Designing a minibinder against a Bacteroidota RNA methyltransferase

The target is an RNA methyltransferase from Bacteroidota, possibly just one domain of it.

Target sequence: MAYNENTVQRIRGFLQHTGMDFYEKEMFRGICFMVDDKMCCAAHIDKASGANYLLCRIGDEAYAGALEKDYVIPMEFTGKSMKGYVYVIEDGFRSAKDLAYWLQLCVDFNPFAKRSKRK

Starting binder, 94 residues: MSFREEVEELIEELERIARGDDGDPEYAMMIVMEISEKNPKDPEIKEIAKRLFGLFSDLSDLLAAGPRPFDGKDREILRKARRLVRRLERKANQ

Predicted structure:
Amino acid sequence: MAYNENTVQRIRGFLQHTGMDFYEKEMFRGICFMVDDKMCCAAHIDKASGANYLLCRIGDEAYAGALEKDYVIPMEFTGKSMKGYVYVIEDGFRSAKDLAYWLQLCVDFNPFAKRSKRK
Amino acid sequence: MSFREEVEELIEELERIARGDDGDPEYAMMIVMEISEKNPKDPEIKEIAKRLFGLFSDLSDLLAAGPRPFDGKDREILRKARRLVRRLERKANQ
Repeated sequence: MAYNENTVQRIRGFLQHTGMDFYEKEMFRGICFMVDDKMCCAAHIDKASGANYLLCRIGDEAYAGALEKDYVIPMEFTGKSMKGYVYVIEDGFRSAKDLAYWLQLCVDFNPFAKRSKRK
Repeated sequence: MSFREEVEELIEELERIARGDDGDPEYAMMIVMEISEKNPKDPEIKEIAKRLFGLFSDLSDLLAAGPRPFDGKDREILRKARRLVRRLERKANQ
């Protein structure tokens, strides 16, 4: 199991500082941070390159703008993108300010992440 | 998580989706990606994962249109997903 401990500690510290209840899951070649039982963000190691990524669930509204940034990669599978999800390469979250920017987008979206409900 | 555990988590999430009990099709898509990534030399797993990813993506799109009762289209998608997840379960038990 490979994940970047420094990135995990930085995310953990941010979420603790915001006062959010969260828990951690070892998944997706890293650690997923679950807020309100929804995936919020993750520390992720890219399998092919071994690179340290931040996985961010930011939702559709922030998605297009995020993709304009040089350090952002869409999350793709079999040629299809997961809309509202991005990877940020390490240069894009190296500073505390840059990490906080991405994590705040995740935190802001999290209450709006939809789940199946009977109505 | 092991392959068996990933399949068990996927089954649980699928059933939450089917019951309307706070299931998240996008979380299911991520589990499917992990299963495929961890089994790169199994063409059956890769084919099943591709099909499941599409089915859960369709469910996610339907949920994004707003709250609504499941209809015949939703039930058909869920039925197909269950059959594919059952195939993964059989492989995990071999």

The site is mostly loops, around target M27 to R29, M75 to M82 and K114 to K117, plus strand residues including M39, R57 and Y85. The binder meets it mainly through helix 2, with further contacts from helices 1 and 3 and the loop before helix 2. All structures and outcomes here are predictions from computer-modelled interfaces, not measurements. Each design is built on and compared with the best so far, called the working design.

1. The swaps are E to R at position 9, E to D at position 26 and S to I at position 36, and predicted binding is much weaker. Binder R9 trades a salt bridge with target K25 for a hydrogen bond to target E26's backbone. Binder D26 still pairs with target R57 and Y85. Binder I36 stays against target F77, but binder A49 loses that ring. Either loss could contribute.

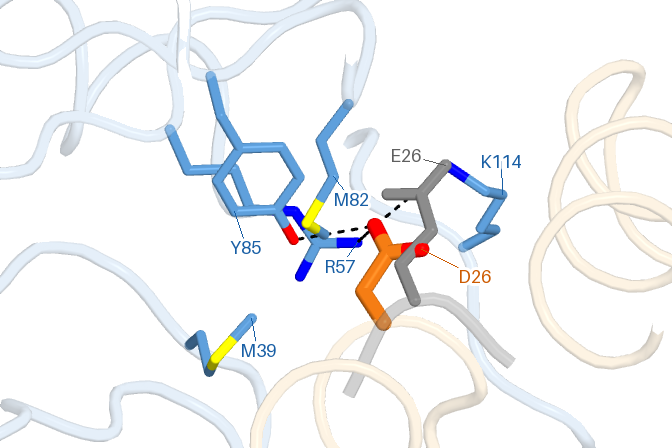
E to D at position 26 near target R57 and Y85, with the old side chain gray, the new one orange and target residues blue. These views use one predicted model apiece and draw its polar contacts as dashes; the text counts only contacts that most of the models share.

2. With R to L at position 19, M to T at position 29 and I to R at position 31, the design underperforms in silico. Position 19 still only grazes target R118, binder T29 keeps target M82, and binder R31 gains a hydrogen bond to target E26's backbone. These contacts don't explain the decline.

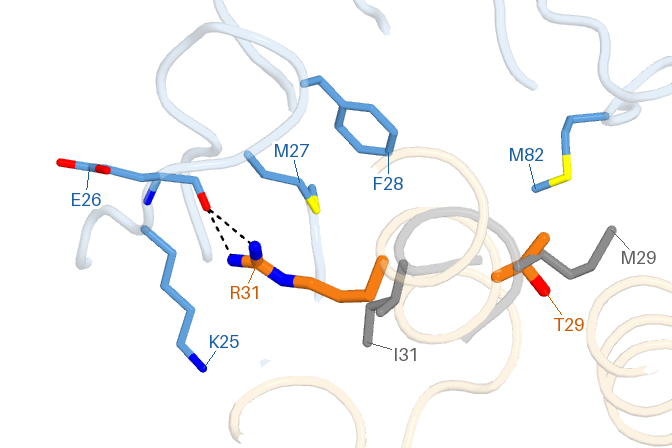
I to R at position 31 and M to T at position 29, with target E26, M27 and M82.

3. Swapping R to K at position 16, D to N at position 22 and Y to P at position 27 makes predicted affinity fall. Neutral binder N22 hydrogen bonds to target R115 but gives up the salt bridge to K117. Proline loses tyrosine's hydrogen bond to target K25 and most of its contact with M27, which may outweigh new contacts nearby.

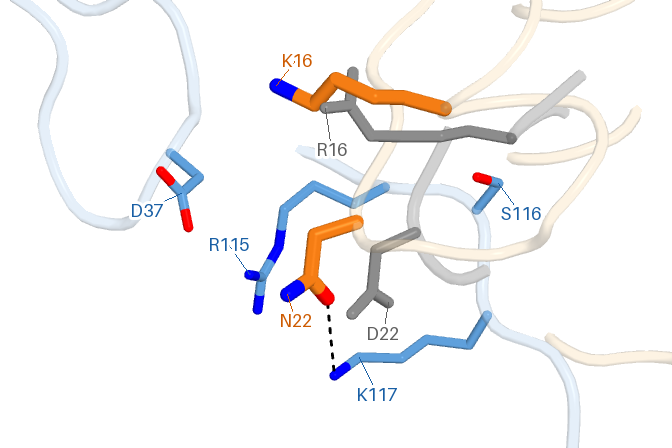
D to N at position 22 and R to K at position 16, with target R115, S116 and K117.

4. Combining E to Y at position 9, R to F at position 16 and F to Y at position 53 leaves predicted binding about the same. Binder Y53 keeps a ring against target F77 and K80 and hydrogen bonds to the K80 backbone. Around target S116, binder Y9 gains a hydrogen bond while binder positions 16 and 23 lose theirs, so the changes may cancel. None is kept.

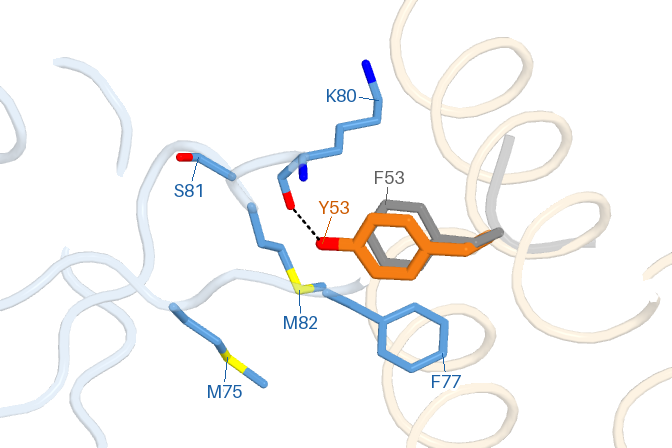
F to Y at position 53, with target F77, K80 and M82.

5. Together, G to H at position 20, M to R at position 33 and P to Y at position 69 are predicted to be harmless, with no real gain. Binder H20 settles against target S116 to R118. Binder R33 preserves the packing on target M75 and F77, probably through its long aliphatic stem, and adds hydrogen bonds to target Y87 and the E76 backbone. Position 69 stays off the interface. The working design is unchanged.

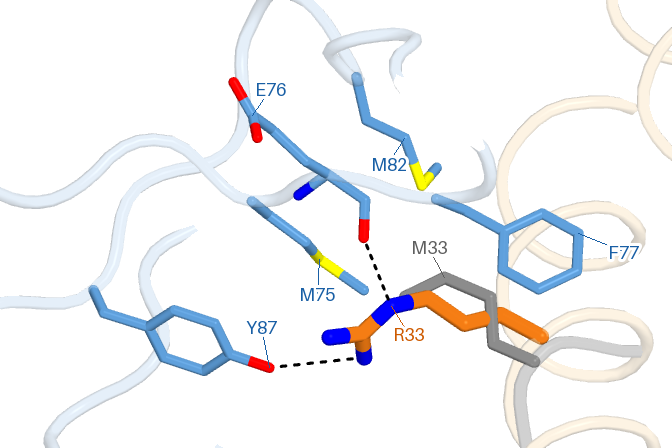
M to R at position 33, with target M75, E76, F77 and Y87.

6. A design with K to M at position 38, F to P at position 53 and R to D at position 68 is expected to be a much weaker binder. Binder P53 retains target F77 but loses K80 and M82, and neighboring binder A49 and K50 lose their contacts too. Proline may distort helix 3 as well as removing the ring. The other swapped positions have little or no target contact.

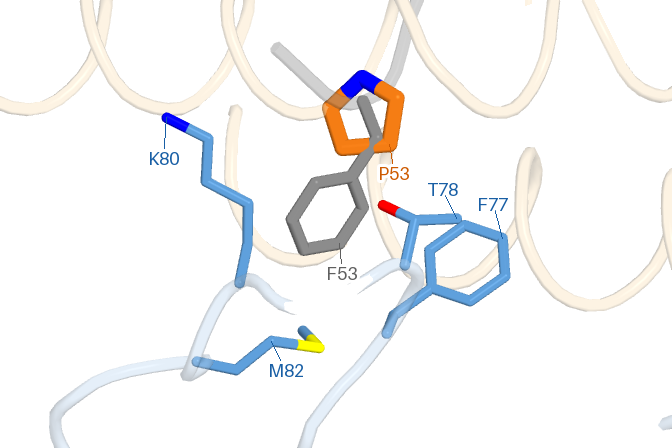
F to P at position 53, with target F77, T78, K80 and M82.

7. This design carries L to Y at position 14, E to T at position 26 and E to Y at position 37, and it outperforms in silico. Binder T26 replaces the salt bridge to target R57 with a hydrogen bond and keeps Y85. Binder Y37 lies against target R29 instead of pairing with its charge, while binder Y14 makes no lasting target contact. No swap can be credited alone, and all three enter the working design.

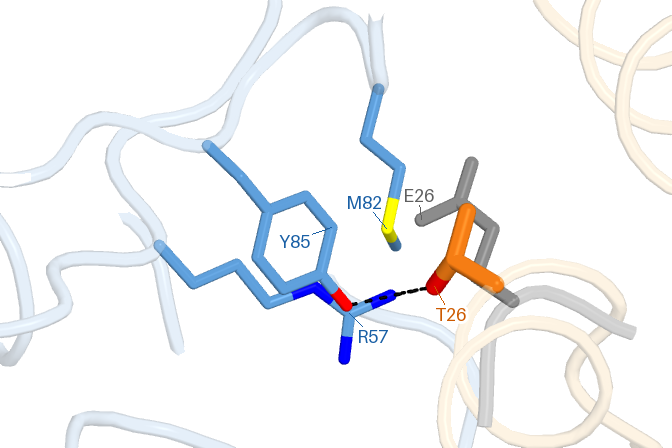
E to T at position 26, with target R57, M82 and Y85.

8. After E to Q at position 34, A to L at position 49 and G to T at position 54, predicted affinity falls sharply. No reliable bound arrangement emerges. In the working design, binder E34 hydrogen bonds to target F28's backbone, and the small binder A49 touches target F77. Disturbing that bond or crowding the ring are plausible causes.

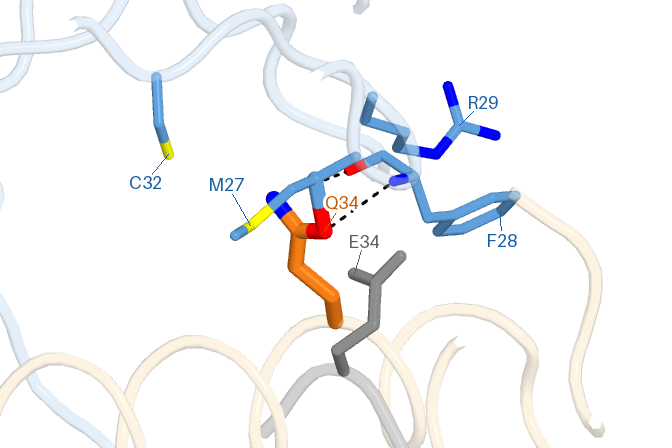
E to Q at position 34, with target M27, F28 and R29.

9. On its own, F to I at position 53 is predicted to be harmful. Phenylalanine reaches from helix 3 to target F77, K80 and M82, whereas isoleucine holds none of them consistently. Hydrophobicity alone seems insufficient here, and the ring's reach and flat face probably matter.

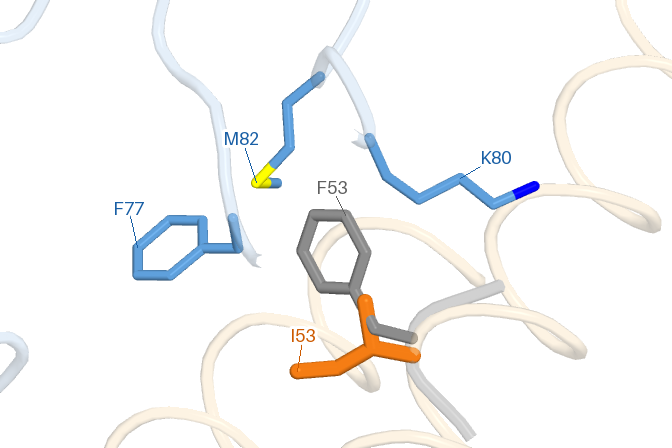
F to I at position 53, with target F77, K80 and M82.

10. With S to K at position 57, predicted binding is weaker. Serine rests against target K80, while lysine instead hydrogen bonds to target S81's backbone. The new bond may not repay the lost packing and the added positive charge near a target lysine.

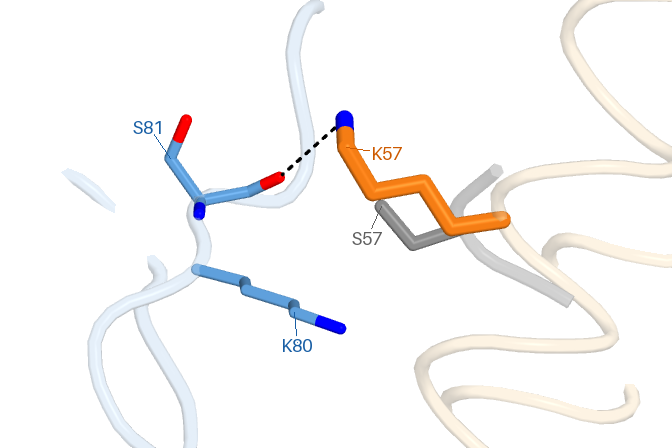
S to K at position 57, with target K80 and S81.

11. The combination of M to W at position 30, S to Y at position 36 and F to V at position 53 underperforms badly in silico. Binder W30 loses target M82 but spreads across a wider hydrophobic patch, including target F28, C32 and L55. Binder Y36 keeps target F77, while binder V53 loses target K80 and M82. Other helix 2 contacts also disappear, so the extra bulk may disturb the fit.

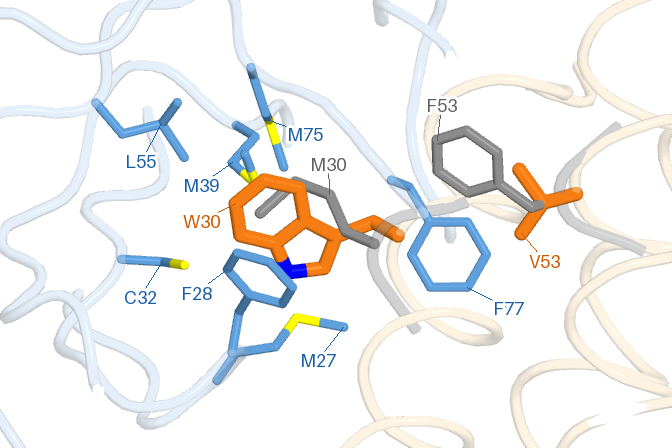
M to W at position 30 and F to V at position 53, with target F28, M39, L55 and F77.

12. Swapping M to W at position 29, M to L at position 33 and F to L at position 53 makes predicted binding much weaker. The binder can't be placed with confidence. The original side chains together cover target F28, M75, F77 and M82, so reshaping them all at once probably spoils the hydrophobic center of the interface.

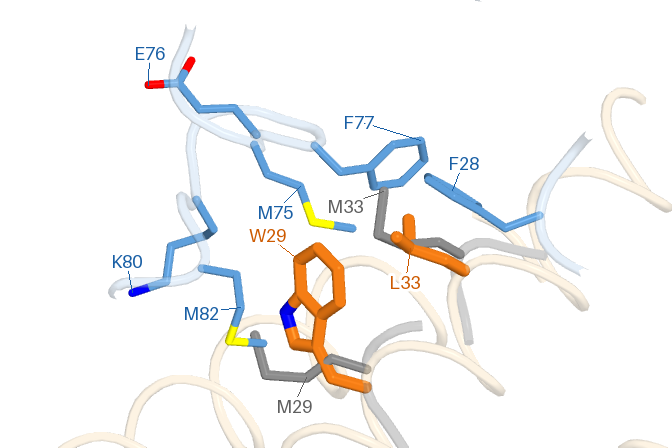
M to L at position 33 and M to W at position 29, with target F28, M75, F77 and M82.

13. The only swap is M to E at position 30, and predicted affinity rises. Methionine lies against target M39 and M82, whereas glutamate touches target F28 and Y85 and hydrogen bonds to the latter. The binder shifts, bringing its M33 onto target M82 and its Y37 onto target F77. This new fit apparently outweighs lost salt bridges to target K25, R57 and R115. The swap joins the working design.

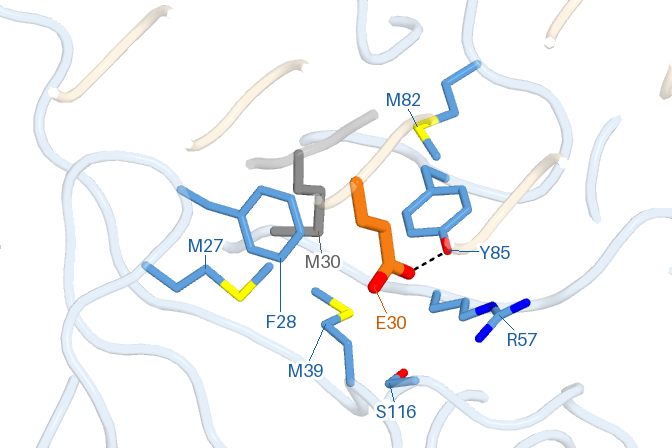
M to E at position 30, with target F28, M39, M82 and Y85.

14. Taken together, G to R at position 54, L to R at position 62 and G to A at position 72 are predicted to be very harmful. There is no trustworthy complex to inspect. Beforehand, binder G54 only brushes target K80 and the other positions make no stable target contact, so the trouble may lie in the binder's own fold.

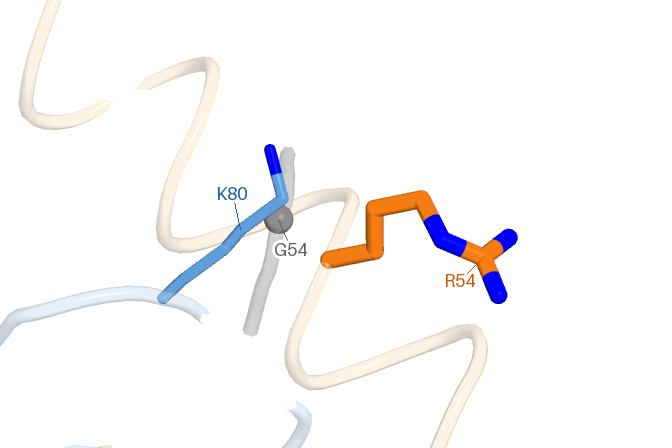
G to R at position 54, laid onto the earlier design's pose, with target K80.

15. With Y to Q at position 27, E to Y at position 30 and G to L at position 54, the design is expected to be a far weaker binder. Position 27 lets go of target S116, and position 30 loses its hydrogen bond to target Y85. Binder L54 does reach target K80, but the pose shifts and binder R68 ends up near the like-charged target R118. Both the losses and the repulsion may count.

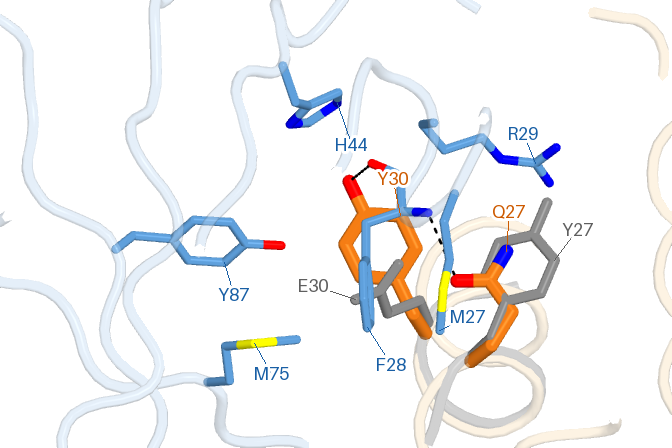
E to Y at position 30 and Y to Q at position 27, with the old binder laid onto the new pose near target F28 and M75.

16. Making Y to W at position 37, G to R at position 54 and F to H at position 70 gives stronger predicted binding. Binder W37 meets the same target F28, R29 and F77 with a larger ring. Binder R54 lies along target K80 and hydrogen bonds to target T78's side chain and backbone, while binder H70 stays off the interface. All three are carried forward, with their shares unresolved. Design 14 also contains R54, so its decline probably involves its other swaps.

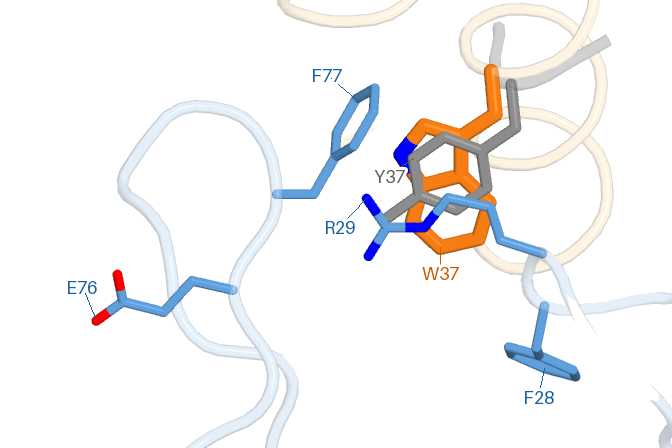
Y to W at position 37, with target F28, R29 and F77.

17. For E to Y at position 12, predicted affinity holds roughly level. Glutamate makes no regular target contact, and tyrosine reaches from helix 1 to target R118. Packing so near the target's chain end seems to add little, and the swap isn't kept.

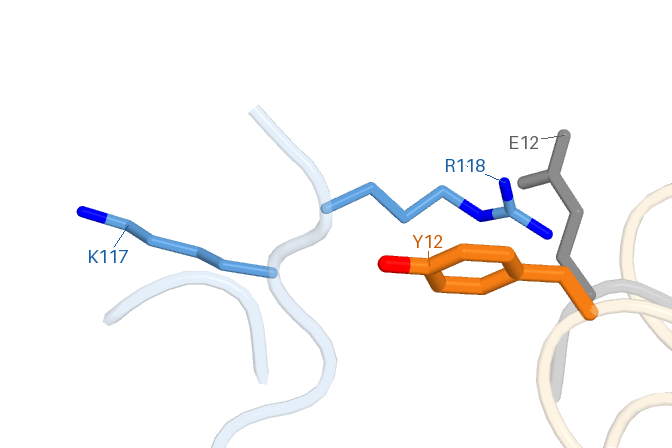
E to Y at position 12, with target K117 and R118.

18. The swaps R to F at position 16, E to R at position 30 and E to D at position 34 make predicted affinity fall steeply. The binder's placement becomes uncertain. The original residues hydrogen bond to target S116, Y85 and the F28 backbone, respectively. Reversing the charge at position 30 on this basic site, or shortening position 34, could undo that anchoring.

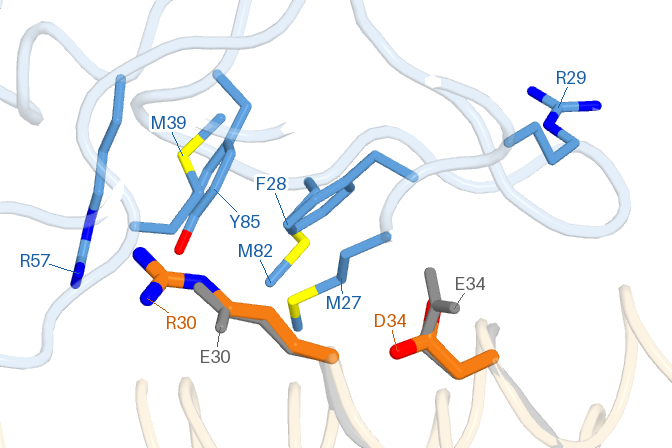
E to R at position 30 and E to D at position 34, laid onto the earlier design's pose, with target F28, R57 and Y85.

19. Swapping E to D at position 13 leaves predicted binding essentially unchanged. The shorter acid loses its hydrogen bond to target S116, as does binder R16, suggesting those bonds contribute little. The working design keeps glutamate.

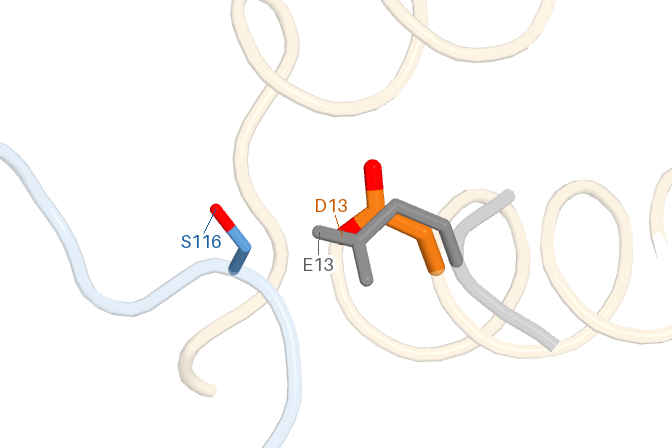
E to D at position 13, with target S116.

The best overall is design 16, which is expected to be a much stronger binder than the start. It carries Y14, T26, E30, W37, R54 and H70, and its interface is predicted with confidence.

Final sequence: MSFREEVEELIEEYERIARGDDGDPTYAMEIVMEISWKNPKDPEIKEIAKRLFRLFSDLSDLLAAGPRPHDGKDREILRKARRLVRRLERKANQ

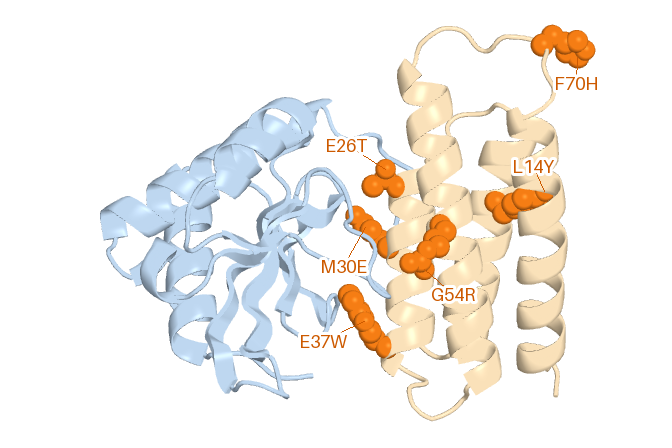
The whole final complex, with the target pale blue, the binder pale orange and side chains that differ from the start as orange spheres.

The predictions favor a binder that covers target F28, M75, F77 and M82 with hydrophobic side chains: methionines at positions 29 and 33, a large aromatic at 37 and an aromatic ring at 53. Around these, they favor well-placed hydrogen bonds, from binder E30 to target Y85, binder E34 to target F28's backbone and binder R54 to target T78. Small residues remain at binder positions 26, 36, 49 and 57, and binder D61 pairs with target K83. The evidence is cleanest for binder E30, F53 and S57, where single swaps isolate the effect.

The predictions argue against isoleucine at position 53 and lysine at 57. Less directly, they disfavor other nonaromatic residues at 53, bulky or positive residues at 30 and proline in the contacting helices. Adding contacts near the target's chain end appears to offer little, and several salt bridges can be traded away for a better modelled fit at the center.